# Side-chain swaps in a minibinder against the NURF301-like bromodomain

The target is the bromodomain of the nucleosome-remodeling factor subunit NURF301-like from Caenorhabditis elegans. The site is a largely helical surface combining nonpolar side chains with several glutamates. All structures and binding outcomes here are computed predictions, and none comes from an assay.

Target sequence: QLTRADYTHVFELLELLLEHRMSTPFRNPVDLNEFPDYEKFIKKPMDLSTITKKVERTEYLYLSQFVNDVNQMFENAKTYNPKGNAVFKCAETMQEVFDKKLIDV

Starting binder, 83 residues: SETFIKGLPSLIRLVARGYLSASFLVKYLYGVESDDKEALKKLFDEAEKVLIELIKKAKGEEKKQLIEDKKENEKIREEILNN

Backbone model:
Amino acid sequence: QLTRADYTHVFELLELLLEHRMSTPFRNPVDLNEFPDYEKFIKKPMDLSTITKKVERTEYLYLSQFVNDVNQMFENAKTYNPKGNAVFKCAETMQEVFDKKLIDV
Amino acid sequence: SETFIKGLPSLIRLVARGYLSASFLVKYLYGVESDDKEALKKLFDEAEKVLIELIKKAKGEEKKQLIEDKKENEKIREEILNN
Repeated sequence: QLTRADYTHVFELLELLLEHRMSTPFRNPVDLNEFPDYEKFIKKPMDLSTITKKVERTEYLYLSQFVNDVNQMFENAKTYNPKGNAVFKCAETMQEVFDKKLIDV
Repeated sequence: SETFIKGLPSLIRLVARGYLSASFLVKYLYGVESDDKEALKKLFDEAEKVLIELIKKAKGEEKKQLIEDKKENEKIREEILNN
């Protein structure tokens, strides 16, 4: 189960993600009106607002569950968007930043 | 004890920016323990500053909840300083 010490890491990781200049594509769920085919390709939508709500509602029992949701969010972006697309590149950069910070925790 | 307070600046900033609720912050602060009482005092003072700014911007039921959160923060701070 997540301890108070684990929440220390979650808050630092969440701040890193939300305050990053490339976070804009990930701050809210993908708008299905704008991208009506999205659900054909992405089976588990995930975004920073959803992750933040789960943190606030204490829905993560383990740090790995939080990490899995973050990884899912970036994988979705790389799956839906072509390589070289701006959102794909944001996901690559943000994933790298997240991975480096996670090692340090 | 250092681990318990390390993430609090991030949490306070997340609340200040509207990502997490002030009620969540106050609930998290309730059980905080540390040998570094000066660091805790500074963090509670920073939480107080954030709550004041949020109250200035808020209206209606949100404002009422924030005022209650601020009162609770002050109560927790007193309990920590008096122990």

The binder meets the site with its first two helices and the loop between them. Each round makes one swap in the template, meaning the best design so far, and compares the two.

## Round 1: L14→Y

The sequence containing L14→Y is predicted to bind far more loosely. In the template, this helix 1 leucine rests against target F11, L14 and E15. The variant yields no reliable placement, suggesting that a bulky ring with a hydroxyl fits poorly here.

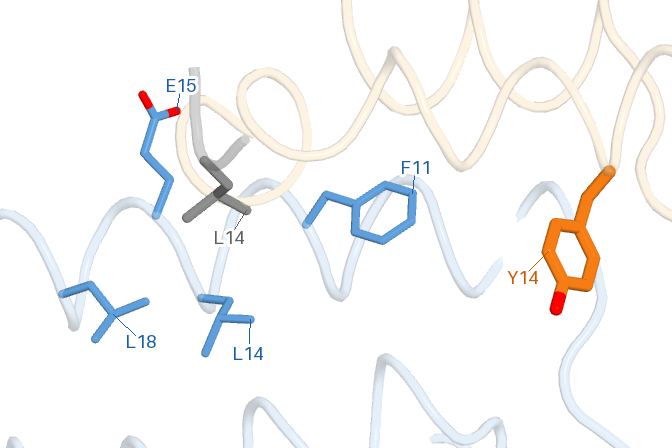
L14→Y overlaid on the template pose near target F11, L14, E15 and L18, with the old side chain gray, the new one orange and target residues blue. Each close-up shows one of several predicted models, with close polar atoms joined by dashes; the text counts only contacts that most of the models share.

## Round 2: V32→D

V32→D probably makes a much worse binder. The loop valine only grazes target R4, and although aspartate could in principle pair with arginine, the modelled complex becomes uncertain. So slight a contact does not explain the loss.

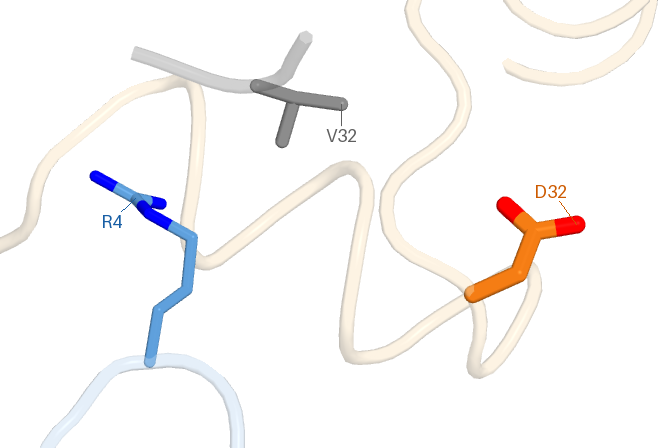
V32→D overlaid on the template pose beside target R4.

## Round 3: F24→E

With F24→E in place, the binder appears to fall far below the template. The helix 2 phenylalanine lies against target F11 and E56, whereas glutamate leaves F11 and merely brushes E56. Binder K6 also loses target T8. Trading aromatic packing for a negative charge near another acid is the likely cost.

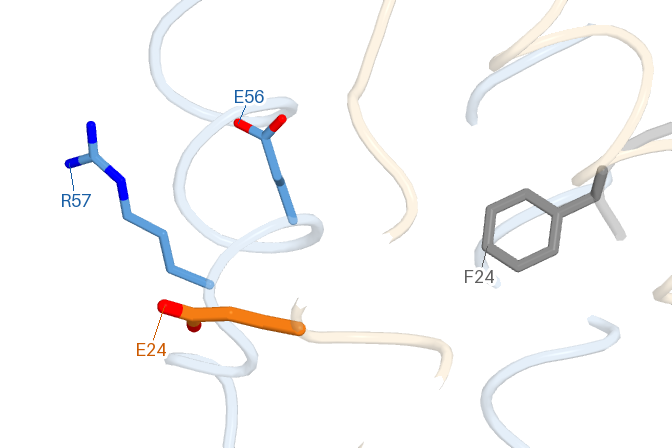
F24→E near target E56 and R57, with the old binder overlaid on the new pose.

## Round 4: S10→V

S10→V boosts predicted binding and enters the template. Valine keeps the helix 1 serine's contacts with target F11, E12 and E15 but gives up its hydrogen bond to E15. Elsewhere, binder Y19 gains packing on target E19 and binder F24 on target Y7, while binder S21 loses a hydrogen bond to target E56. Nonpolar surface beside F11 seems worth more than the serine hydroxyl.

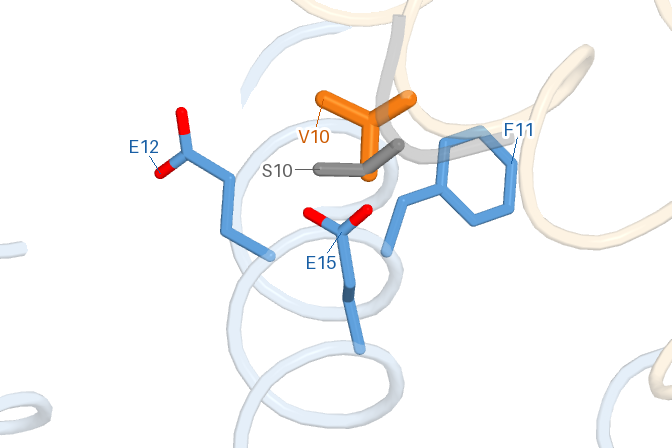
S10→V with target F11, E12 and E15.

## Round 5: L20→R

Under L20→R, predicted binding is much worse. The loop leucine sits against target F11, T52 and E56, and with arginine no dependable arrangement emerges. A charged group is presumably hard to accommodate in this packed spot, even with E56 nearby.

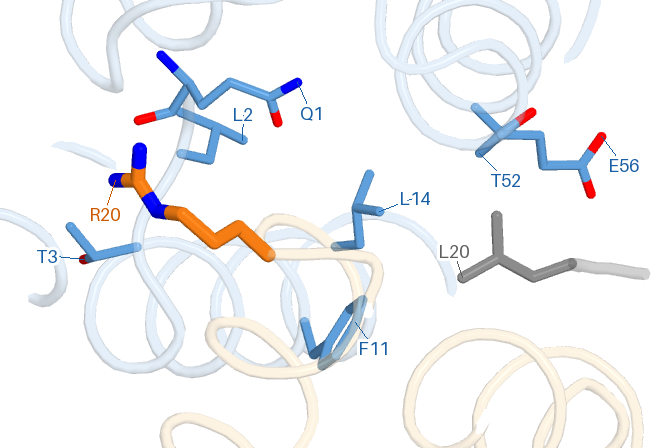
L20→R overlaid on the template pose, with target residues including F11, L14, T52 and E56.

## Round 6: R13→E

The R13→E variant probably binds far less strongly. The helix 1 arginine forms a salt bridge with target E15, and the variant cannot be positioned with confidence. Reversing the charge plausibly turns attraction into repulsion.

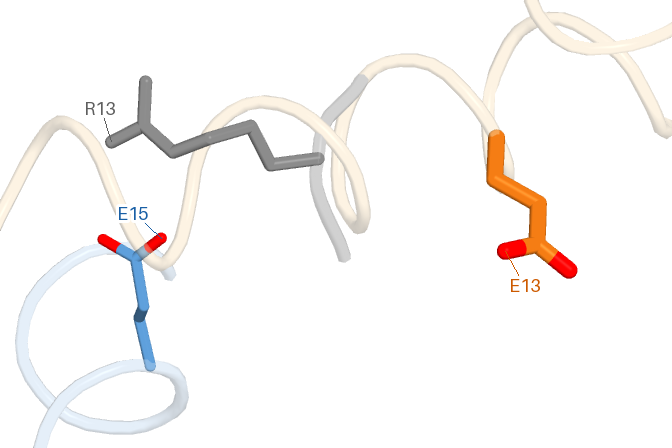
R13→E overlaid on the template pose beside target E15.

## Round 7: Y28→M

The sequence containing Y28→M is predicted to bind more tightly and becomes the template, retaining V10. The helix 2 tyrosine contacts target R4, Y7 and F11, with a backbone hydrogen bond to R4. Methionine releases R4 but keeps both aromatic partners, and binder S21 recovers its hydrogen bond to target E56. A flexible nonpolar chain may settle against the rings more easily.

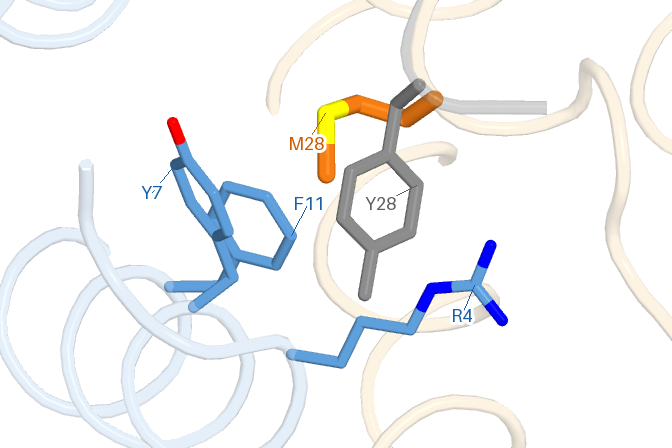
Y28→M with target R4, Y7 and F11.

## Round 8: L20→M

L20→M is probably a neutral change for binding, and leucine stays. Methionine keeps target E56 and exchanges F11 and T52 for V55, while binder S21 loses a hydrogen bond to E56. Together with the arginine result, this suggests that the position needs nonpolar character but allows some variation in shape.

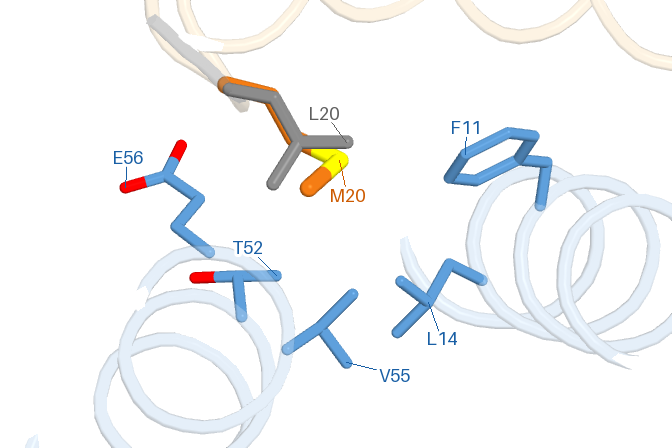
L20→M with target F11, L14, T52, V55 and E56.

## Round 9: R17→Q

With R17→Q in place, the binder appears to match the template, which is kept. The helix 1 arginine lies along target E19 and forms a salt bridge with it, while glutamine hardly reaches it. That ion pair evidently contributes little, perhaps because water competes for it.

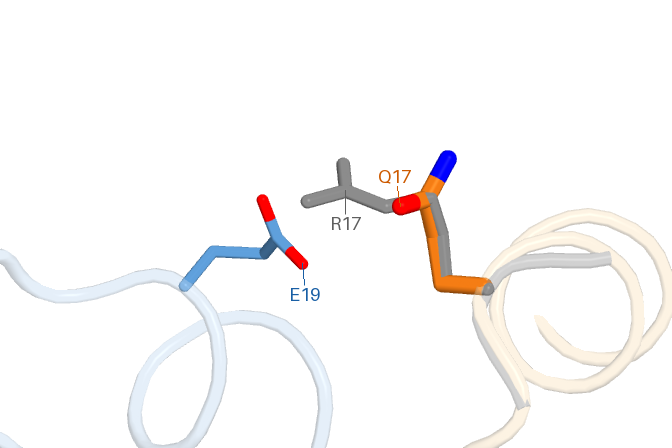
R17→Q beside target E19.

## Round 10: F24→I

F24→I sharply reduces predicted binding. In the current template, the phenylalanine spans target Y7, F11, V55 and E56. Isoleucine retains all but Y7, and binder L14 also loses contact with target L14. Since both isoleucine and glutamate fare badly, the ring's size and flat shape seem to matter beyond simple hydrophobicity.

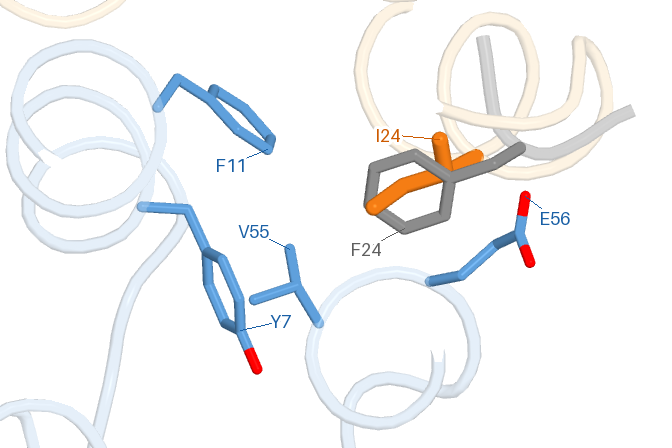
F24→I with target Y7, F11, V55 and E56.

## Round 11: R17→K

Under R17→K, predicted binding is essentially unaffected, and arginine remains. Lysine preserves the salt bridge to target E19 without arginine's additional packing. Like glutamine, it points to a position that accepts various long polar side chains.

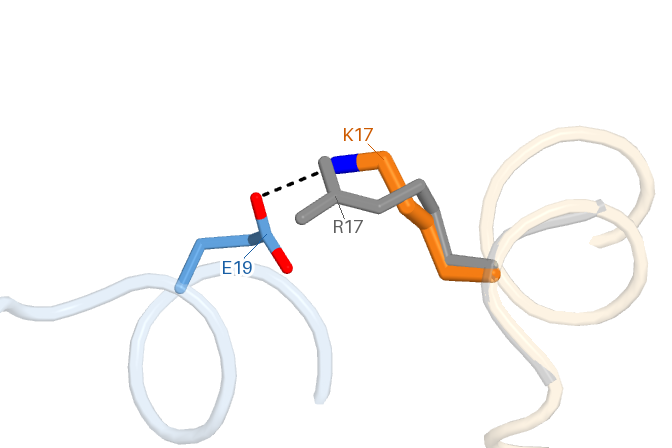
R17→K beside target E19.

## Round 12: G31→W

The G31→W variant probably binds about as strongly as the template and is not adopted. The loop glycine scarcely meets target R4. Tryptophan covers target T3, R4 and Y7 and makes a backbone hydrogen bond to R4, which also gains a salt bridge from binder E33. Binder L20, however, loses target F11, so gains at the edge may be offset at the center.

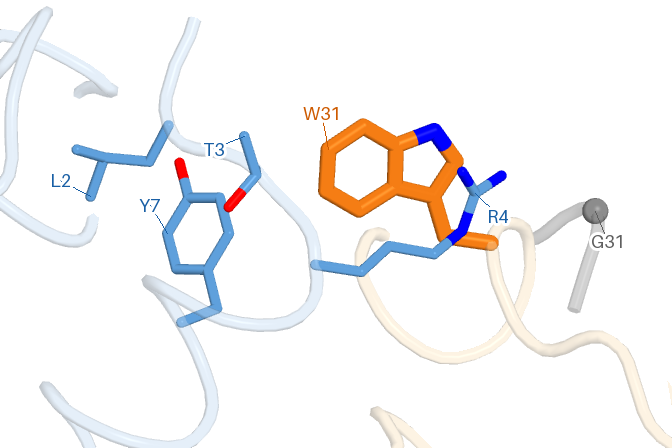
G31→W with target L2, T3, R4 and Y7.

## Round 13: L14→E

The sequence containing L14→E is predicted to bind far more loosely. The leucine's packing against target F11, L14 and E15 gives way to an unreliable model. Glutamate would put charge on a nonpolar patch next to an acid. With tyrosine also disfavored, a moderately sized aliphatic side chain seems the best fit.

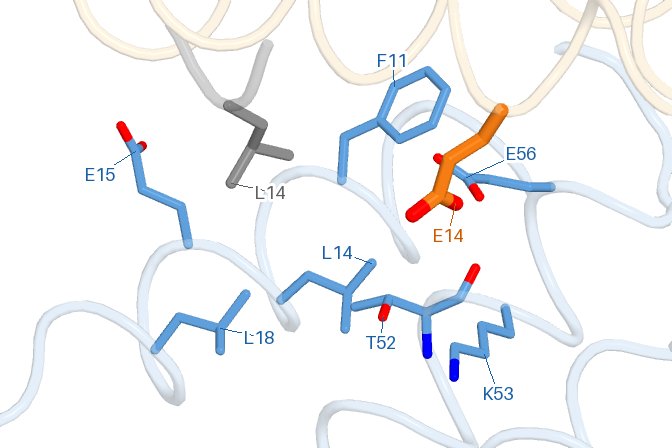
L14→E overlaid on the template pose, with target residues including F11, L14, E15 and L18.

## Round 14: K27→M

K27→M probably makes an equally good binder, and lysine is kept. At this helix 2 position, both side chains only skim target E56 and T58. Neither the charge nor its nonpolar replacement seems close enough to matter.

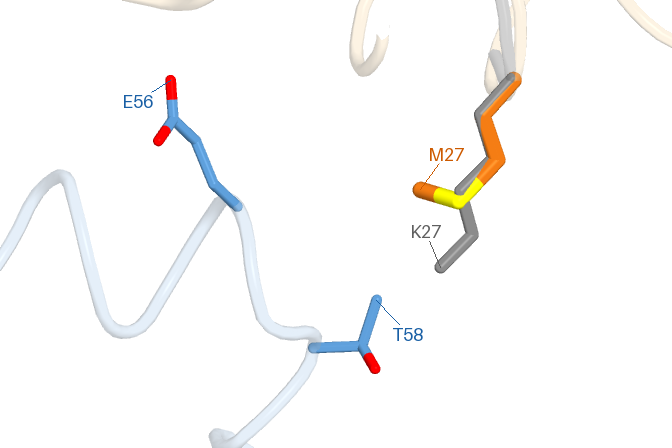
K27→M near target E56 and T58.

## Round 15: G7→L

With G7→L in place, the binder appears to underperform the template by a wide margin. The helix 1 glycine has only glancing contact with target T8 and F11, whereas leucine presses on both and on Y7. Packing is lost between binder T3 and target T8, binder L14 and target L14, and binder F24 and target Y7. The added bulk probably wedges the surfaces apart.

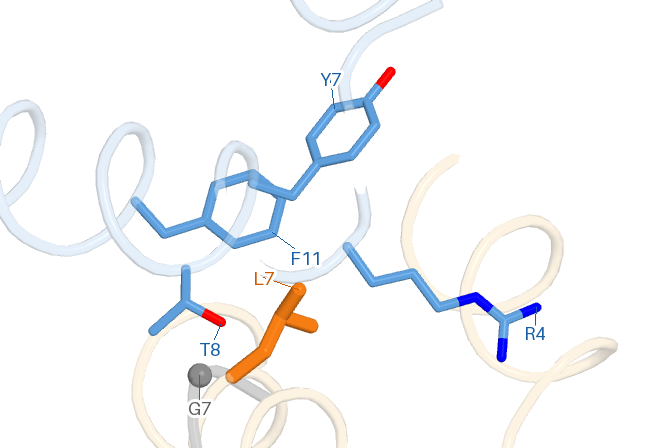
G7→L with target R4, Y7, T8 and F11.

## Round 16: F24→E

F24→E, now made in the template carrying V10 and M28, again greatly reduces predicted binding. The ring's packing on target Y7, F11, V55 and E56 shrinks to a faint touch on E56, and the binder shifts. Binder F4 picks up target F11 and binder L25 meets E56, but binder T3 loses target A5 and T8, including its backbone hydrogen bond. The new contacts apparently cannot replace the ring.

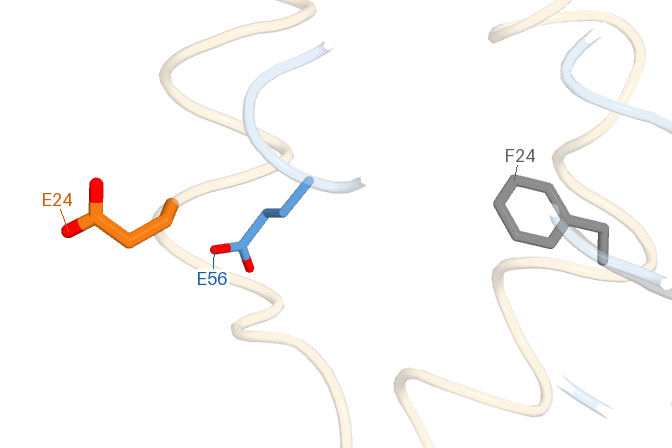
F24→E beside target E56, with the old binder overlaid on the new pose.

## The final design

The best design overall carries S10→V/Y28→M. It is predicted to bind better than the starting binder, and its interface is modelled with confidence.

Final sequence: SETFIKGLPVLIRLVARGYLSASFLVKMLYGVESDDKEALKKLFDEAEKVLIELIKKAKGEEKKQLIEDKKENEKIREEILNN

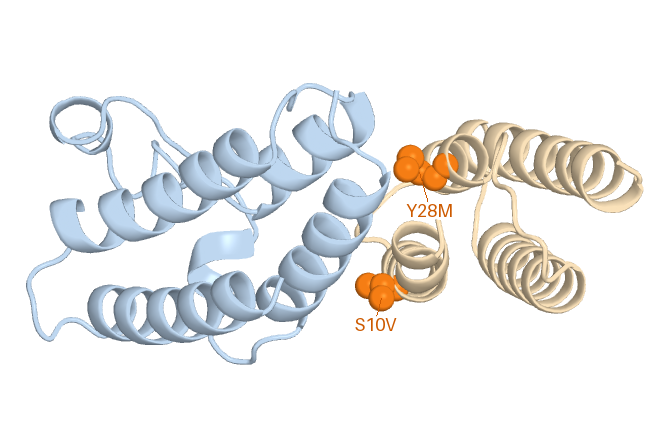
The final complex, with the target pale blue, the binder pale orange and the side chains that differ from the start as orange spheres.

## What the target wants from a binder

The predictions favor close nonpolar packing around target F11 and neighboring Y7, L14 and V55. On the binder, that means leucine at 14, an aromatic ring at 24, leucine or methionine at 20, valine over serine at 10 and methionine over tyrosine at 28. Glycine at 7 seems to leave room for this fit.

Among charged contacts, the predictions favor keeping binder R13 opposite target E15, while binder positions 17 and 27 tolerate losing their charge. Binder T3, F4, L11, Y19 and S21 also contact the target but are untested.

The swaps to avoid, by these predictions, are charges at binder positions 14, 20 and 24, acids at 13 and 32, extra bulk at 7 and 14, and a smaller aliphatic side chain at 24. Additional contacts alone, as with tryptophan at 31, need not improve predicted binding.